# A minibinder for odorant-binding protein 6

The target is odorant-binding protein 6 from Acrididae.

Target sequence: MRTLLLFSVSALLMAADAEADEATQTKVMADIKACMASENLGSLGQLRANSEARTAEEKCFVGCMMKNLHVLNSDGQYDLALLKERANDCPELARDPRKKADTLLVAEACAPQVTGCSGYCECGVIAGNCLARGMEAKGHETIYDFLRKTVDKMDV

Starting binder: SDEMQVRWLRRAIEKARKRLERKKRKGRPGVAELEDALEAAERLLAVLEKNPGDDQIFAAAAQLLYFIFGIPPPP

Co-folded model of the target and the binder:
Amino acid sequence: MRTLLLFSVSALLMAADAEADEATQTKVMADIKACMASENLGSLGQLRANSEARTAEEKCFVGCMMKNLHVLNSDGQYDLALLKERANDCPELARDPRKKADTLLVAEACAPQVTGCSGYCECGVIAGNCLARGMEAKGHETIYDFLRKTVDKMDV
Amino acid sequence: SDEMQVRWLRRAIEKARKRLERKKRKGRPGVAELEDALEAAERLLAVLEKNPGDDQIFAAAAQLLYFIFGIPPPP
């Protein structure tokens, strides 16, 4: 019997450039399709072009993904404690301790910046952008880079 | 057929839920990630129920259940 490591698609920026296994990739692809359907998004062109989310559907897709990745809790709020818990349970980050440490530092720095937003659509965009800027500044691929790479493997 | 895809996926999700409940009872680590995956499969089932015959949604759900829960894909 093949013993699979439990996968944490909740580990936000951790899977961006890691050698994510097929199960993690499969879960993220499933989340993308589910979020496109639930948020009524017909095209991933914005994500592919690495442009800012502009329409309500694009923002809500980002927010839906941030909830699925546990950047946001189920109430649509940035939850640093949840984020740290899921980061510690992420096998991909266990292989890269420097990236794990940087991810936790960026997540802490973003907590005071994700304020004054309403609902998962707006909060997700603010949180996602803050995390992406912080990781990029430390020389890491971002969660948006990971999502783009995943979308390139999908037929959408 | 479209009804067969939906029926298969419902049954596959039921099997995955039973496997998850066994892991919860045994106190195995990583149950939260399995719960996340089951929720994603359930969301894909809901999409498929509204859009029967969407082969890409069905394939995504079946692949998720296979890789994470070990449920054999349909022939």

Every structure and outcome here is computed rather than measured, with each effect judged by comparing predicted interfaces.

## The contact faces of binder helices 2 and 3

Round 1. Binder Arg43 rests against target Ala34 and hydrogen-bonds to Ser38 and Asn68, while binder Gln56 hydrogen-bonds to target Lys33 and the Asp155 backbone. True or false: with Arg43→Gln and Gln56→Glu, the binder no longer binds as well?

Prediction: True, it binds less well. No reliable pose emerges. Disrupted hydrogen bonds may be responsible, though neither replacement is tested alone. The starting design remains the current lead.

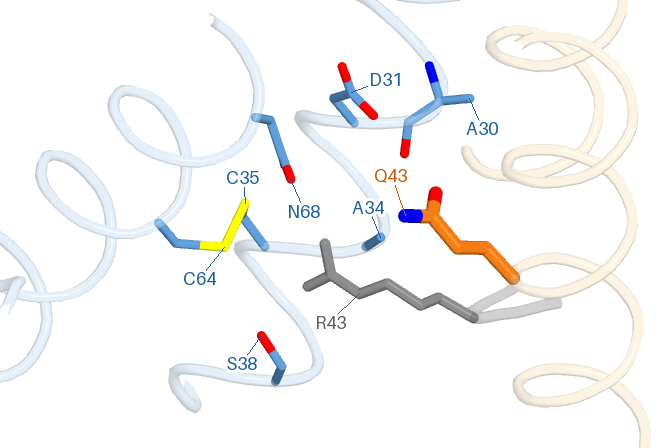
Arg43→Gln overlaid on the earlier pose, with the old side chain gray, the new orange, and target residues including Ala34, Ser38 and Asn68 blue. Here and below, any dashes link polar atoms that lie close in one sampled model; the discussion ignores those that don't recur across predictions.

Round 2. Binder Leu64 lies against target Thr26 and Lys27. Suppose Leu64→Ala were present: would this be a poorer binder?

Prediction: Yes, a poorer one. Its placement is uncertain, and alanine is probably too short to preserve that packing.

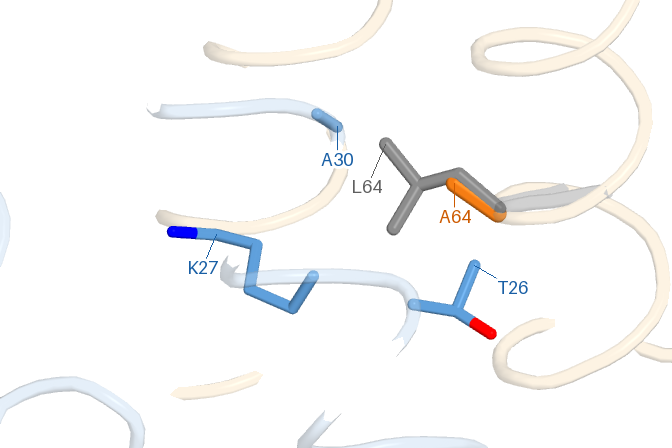
Leu64→Ala overlaid on the earlier pose, beside target Thr26, Lys27 and Ala30.

Round 3. Binder Ile57 touches target Lys33. Up, down or flat: binding after Ile57→Val?

Prediction: Flat, and the replacement is not kept. The binder sits differently, with Val57 against target Lys84, so the tie does not show that valine suits the original site.

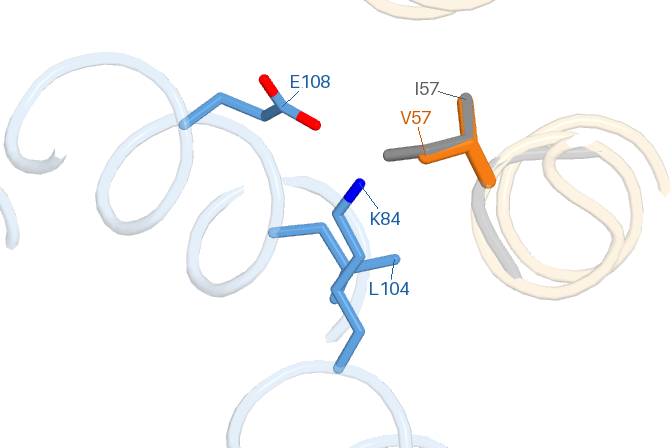
Ile57→Val near target Lys84, Leu104 and Glu108, with the old binder overlaid on the new pose.

Round 4. Binder Ala32 grazes target Arg86, and binder Ile68 contacts target Phe7. Before Ala32→Leu and Ile68→Phe go on an order sheet, do they hurt binding?

Prediction: No, they help, and both enter the current lead. Leu32 packs against target Arg86, and Phe68 against target Ala23 and Lys27. Target Ala30 trades binder Leu44 for Leu64, while hydrogen bonds from binder Arg43 to target Ser38 and binder Gln56 to target Lys33 disappear. Larger nonpolar side chains plausibly bury more surface, but neither can be credited separately.

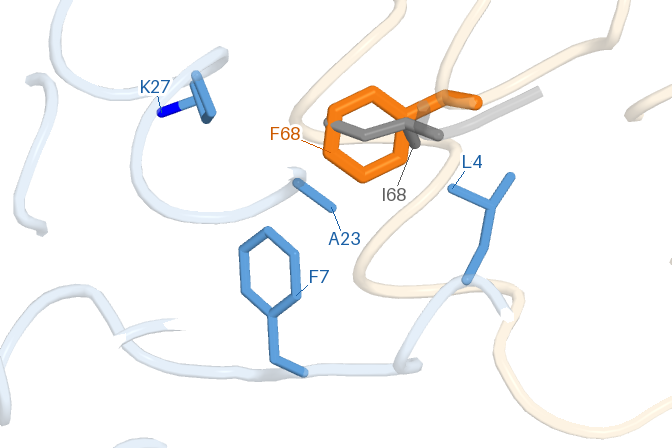
Ile68→Phe beside target Leu4, Phe7, Ala23 and Lys27.

## The middle of binder helix 2

Round 5. Binder Ala40 sits against target Lys27. After Ala40→Trp, does the binder bind more or less avidly?

Prediction: Far less avidly, it seems. The binder has no dependable placement, suggesting that tryptophan's bulky rings do not fit where the helices approach closely.

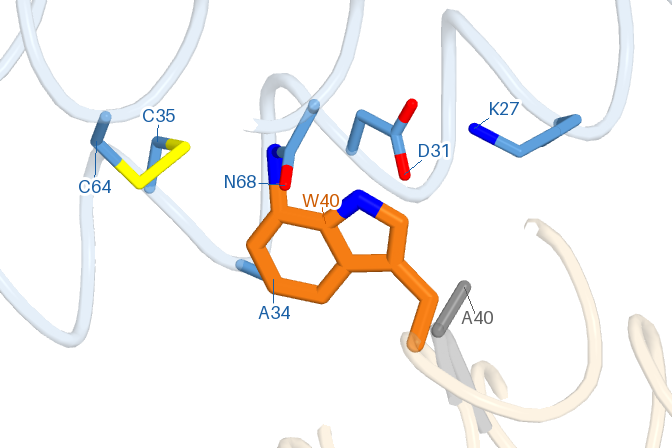
Ala40→Trp near target Lys27, Asp31, Ala34 and Asn68.

Round 6. Binder Arg43, near the similarly charged target Lys27, now forms a salt bridge with target Asp31 and a hydrogen bond with Asn68. Binder Ile57 contacts target Lys33. True or false: with Arg43→Ser and Ile57→Asn, binding falls below the current lead's?

Prediction: True, by a wide margin. The pose is unresolved. Serine probably cannot reach arginine's partners, and polar asparagine may pack poorly; either could matter.

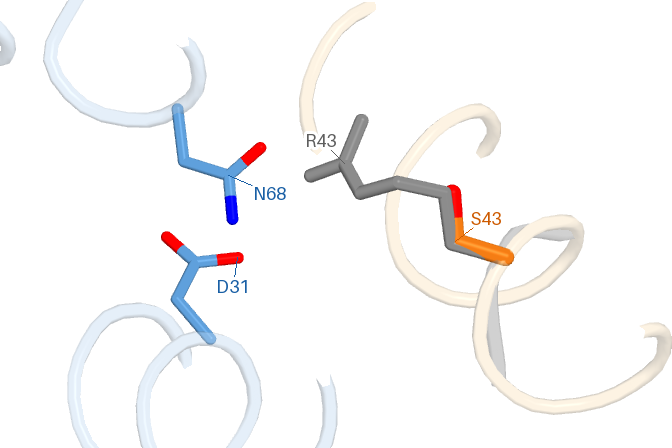
Arg43→Ser overlaid on the earlier pose, near target Asp31 and Asn68.

Round 7. Binder Leu44 nestles against target Ala34. Suppose Leu44→Met were present: would this be a poorer binder?

Prediction: Yes, a much poorer one. No trustworthy pose results. Both residues are nonpolar, so leucine's branched shape may be what counts.

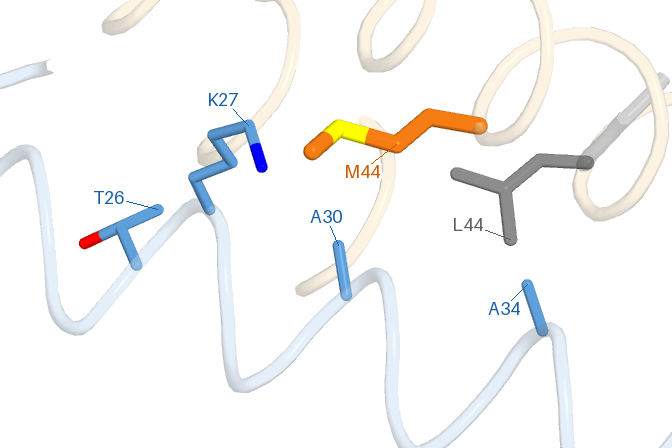
Leu44→Met beside target Thr26, Lys27, Ala30 and Ala34.

## The edges of the interface

Round 8. Binder Leu32 leans on target Arg86, while binder Gln56 only brushes target Lys33 and Asp155. Up, down or flat: binding after Leu32→Met and Gln56→Asp?

Prediction: Sharply down. The new contacts are uncertain. Flexible methionine might pack less well, or the added negative charge might repel target Asp155.

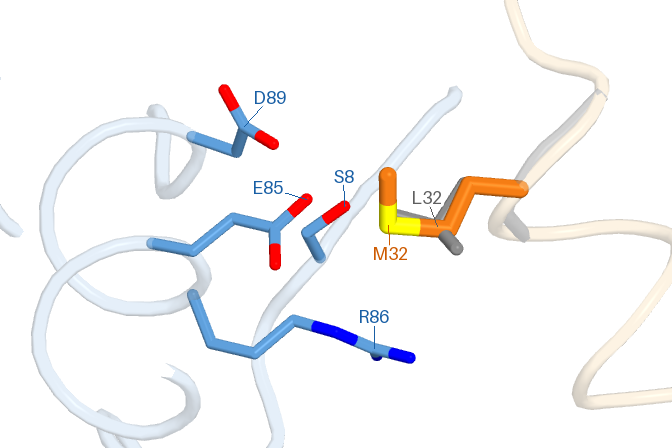
Leu32→Met overlaid on the earlier pose, near target Glu85, Arg86 and Asp89.

Round 9. Binder Leu44 meets target Ala34, and binder Phe68 covers target Ala23 and Lys27. Before ordering Leu44→Met with Phe68→Ala, should we expect binding to suffer?

Prediction: Yes, it suffers badly. The binder finds no clear position. Removing the ring may cost packing, but Leu44→Met alone already causes a large predicted loss.

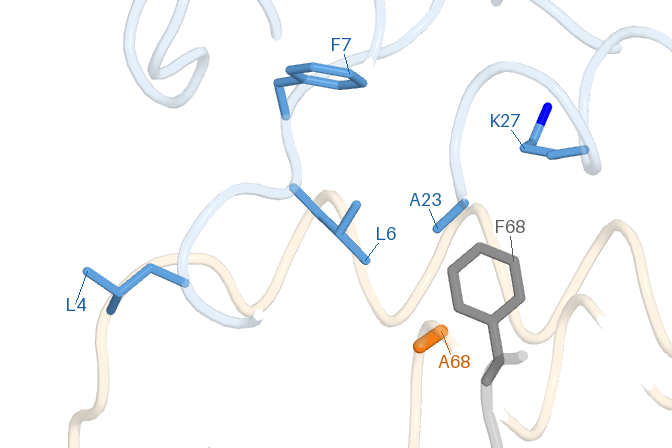
Phe68→Ala near target Phe7, Ala23 and Lys27.

Round 10. Binder Glu33 touches target Leu6 and Phe7 and hydrogen-bonds to the latter's backbone. After Glu33→Asp, is binding more or less avid?

Prediction: Much less avid, apparently. The pose becomes doubtful. With charge preserved, the shorter side chain may simply fail to reach that backbone.

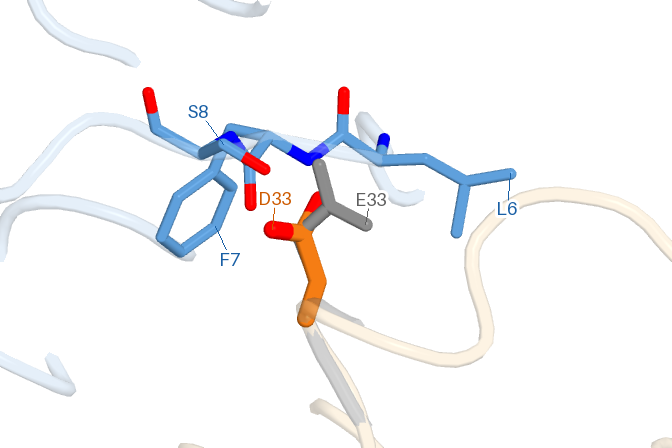
Glu33→Asp overlaid on the earlier pose, beside target Leu6, Phe7 and Ser8.

## Along the target helix bearing Thr26 and Asp31

Round 11. Binder Ile57 contacts target Lys33, and binder Gln63 skims target Thr26. True or false: with Ile57→Gln and Gln63→Leu, the binder binds less well than the current lead?

Prediction: True, far less well. No convincing arrangement appears. As in round 6, a polar residue at 57 may weaken packing, but a second replacement again clouds the cause.

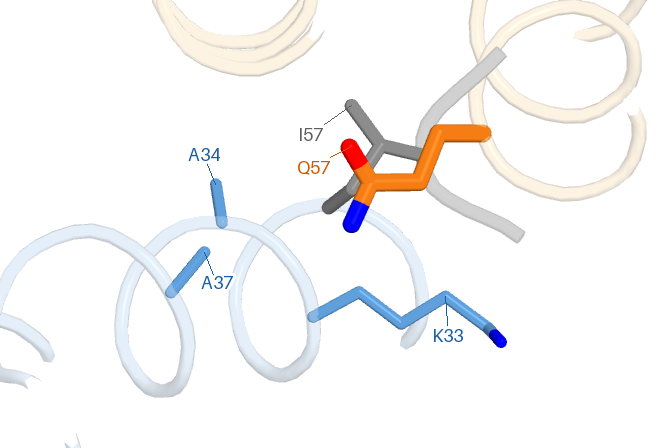
Ile57→Gln beside target Lys33, Ala34 and Ala37.

Round 12. Binder Leu64 contacts target Thr26, Lys27 and Ala30; binder Phe67 contacts target Leu4, Glu22 and Thr26. Suppose Leu64→Lys and Phe67→Val were present: would this be a poorer binder?

Prediction: Yes, a far poorer one. Its position is unreliable. Lysine may bury a positive charge beside target Lys27, and valine probably covers less surface than the ring.

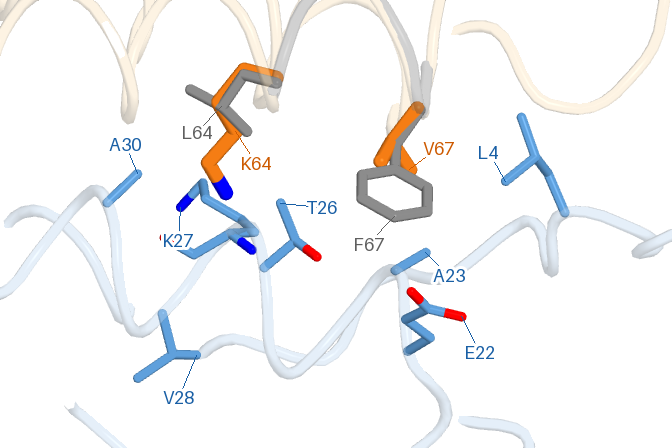
Leu64→Lys and Phe67→Val overlaid on the earlier pose, near target Glu22, Thr26, Lys27 and Ala30.

Round 13. Binder Arg43 still pairs with target Asp31 and Asn68. Up, down or flat: binding after Arg43→Tyr?

Prediction: Steeply down. No pose can be trusted. This single replacement suggests that arginine's charge and flexible reach matter, consistent with the rounds involving glutamine and serine here.

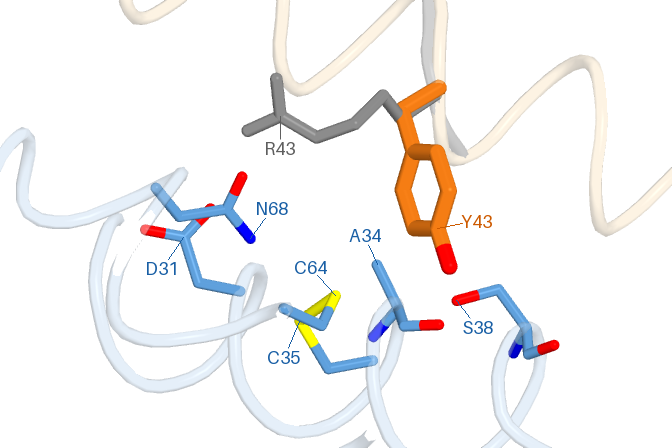
Arg43→Tyr overlaid on the earlier pose, near target Asp31, Ala34, Ser38 and Asn68.

## Around target Arg86 and across binder helix 3

Round 14. Binder Glu35, on helix 2, makes no consistent target contact. Before Glu35→Arg goes on an order sheet, does it hurt binding?

Prediction: No, it helps, and joins the current lead. Arg35 lies near target Arg86, where like charges should repel, so the contacts do not explain the gain.

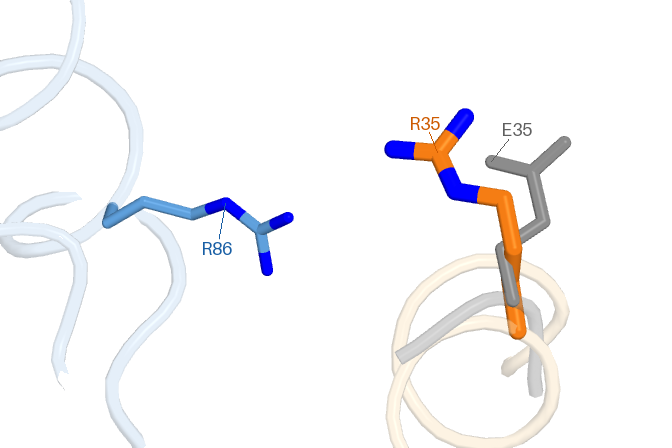
Glu35→Arg beside target Arg86.

Round 15. Binder Leu32 now touches target Arg86 and Asp89, and binder Phe68 rests on target Ala23 and Lys27. After Leu32→Ala and Phe68→Met, is binding more or less avid?

Prediction: Far less avid, it seems. The placement is unclear. Both side chains introduced in round 4 are gone, so lost packing at either site is plausible.

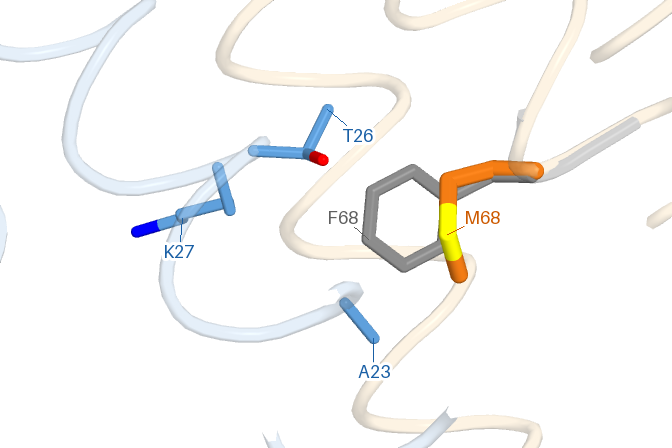
Phe68→Met overlaid on the earlier pose, beside target Ala23, Thr26 and Lys27.

Round 16. Binder Ala60, on helix 3, hardly reaches target Lys33. True or false: with Ala60→Ile, the binder no longer binds as well as the current lead?

Prediction: False, it binds far better, and the replacement is kept. Ile60 packs against target Met29 and Ala30. Binder Ala40, Arg43 and Leu44 gain packing against target Lys27, Ala34 and Ala30, respectively, while binder Leu32 loses target Asp89. Isoleucine probably fills a nonpolar gap and helps seat both helices.

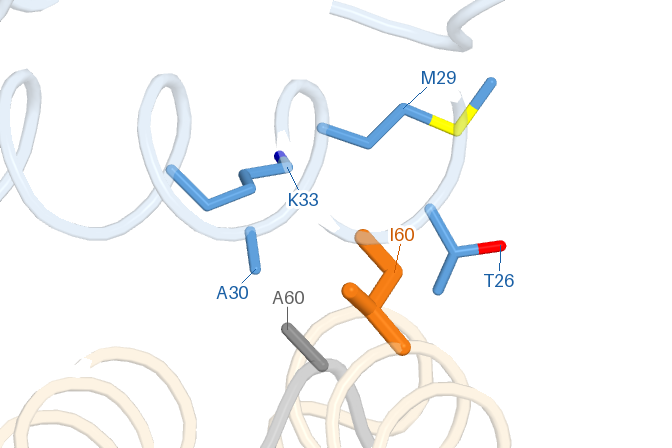
Ala60→Ile beside target Thr26, Met29, Ala30 and Lys33.

## What this target wants

The best design carries Ala32→Leu, Glu35→Arg, Ala60→Ile and Ile68→Phe. It has a confidently modelled interface and is predicted to bind far better than the starting design.

Final binder: SDEMQVRWLRRAIEKARKRLERKKRKGRPGVLELRDALEAAERLLAVLEKNPGDDQIFAIAAQLLYFFFGIPPPP

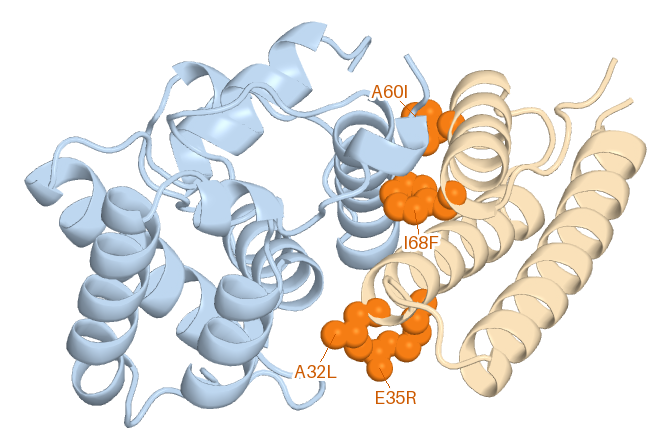
The final complex, with the target pale blue, the binder pale orange and side chains that differ from the start as orange spheres.

The predictions favor nonpolar packing along the target helix running through Glu22 and Ala37. On the binder, single replacements support branched side chains at Leu44, Ile60 and Leu64, and a small one at Ala40. Leu32 and the aromatic Phe67 and Phe68 extend the packing, although their evidence comes only from paired replacements.

Among polar binder residues, the predictions favor Arg43 reaching target Asp31 and Asn68, and Arg35 for unclear reasons. They also prefer glutamate to aspartate at binder position 33, although it is not among the final contacts. Binder Asp36, never varied, engages target His70 and Arg86, while binder Gln56 hydrogen-bonds to target Lys33 and Asp155.

In the binder, the predictions argue against great bulk at 40, methionine at 44, shortening 33 or 64, and giving up Arg43. More tentatively, they discourage a polar residue at 57, a negative charge at 56 and a positive one at 64.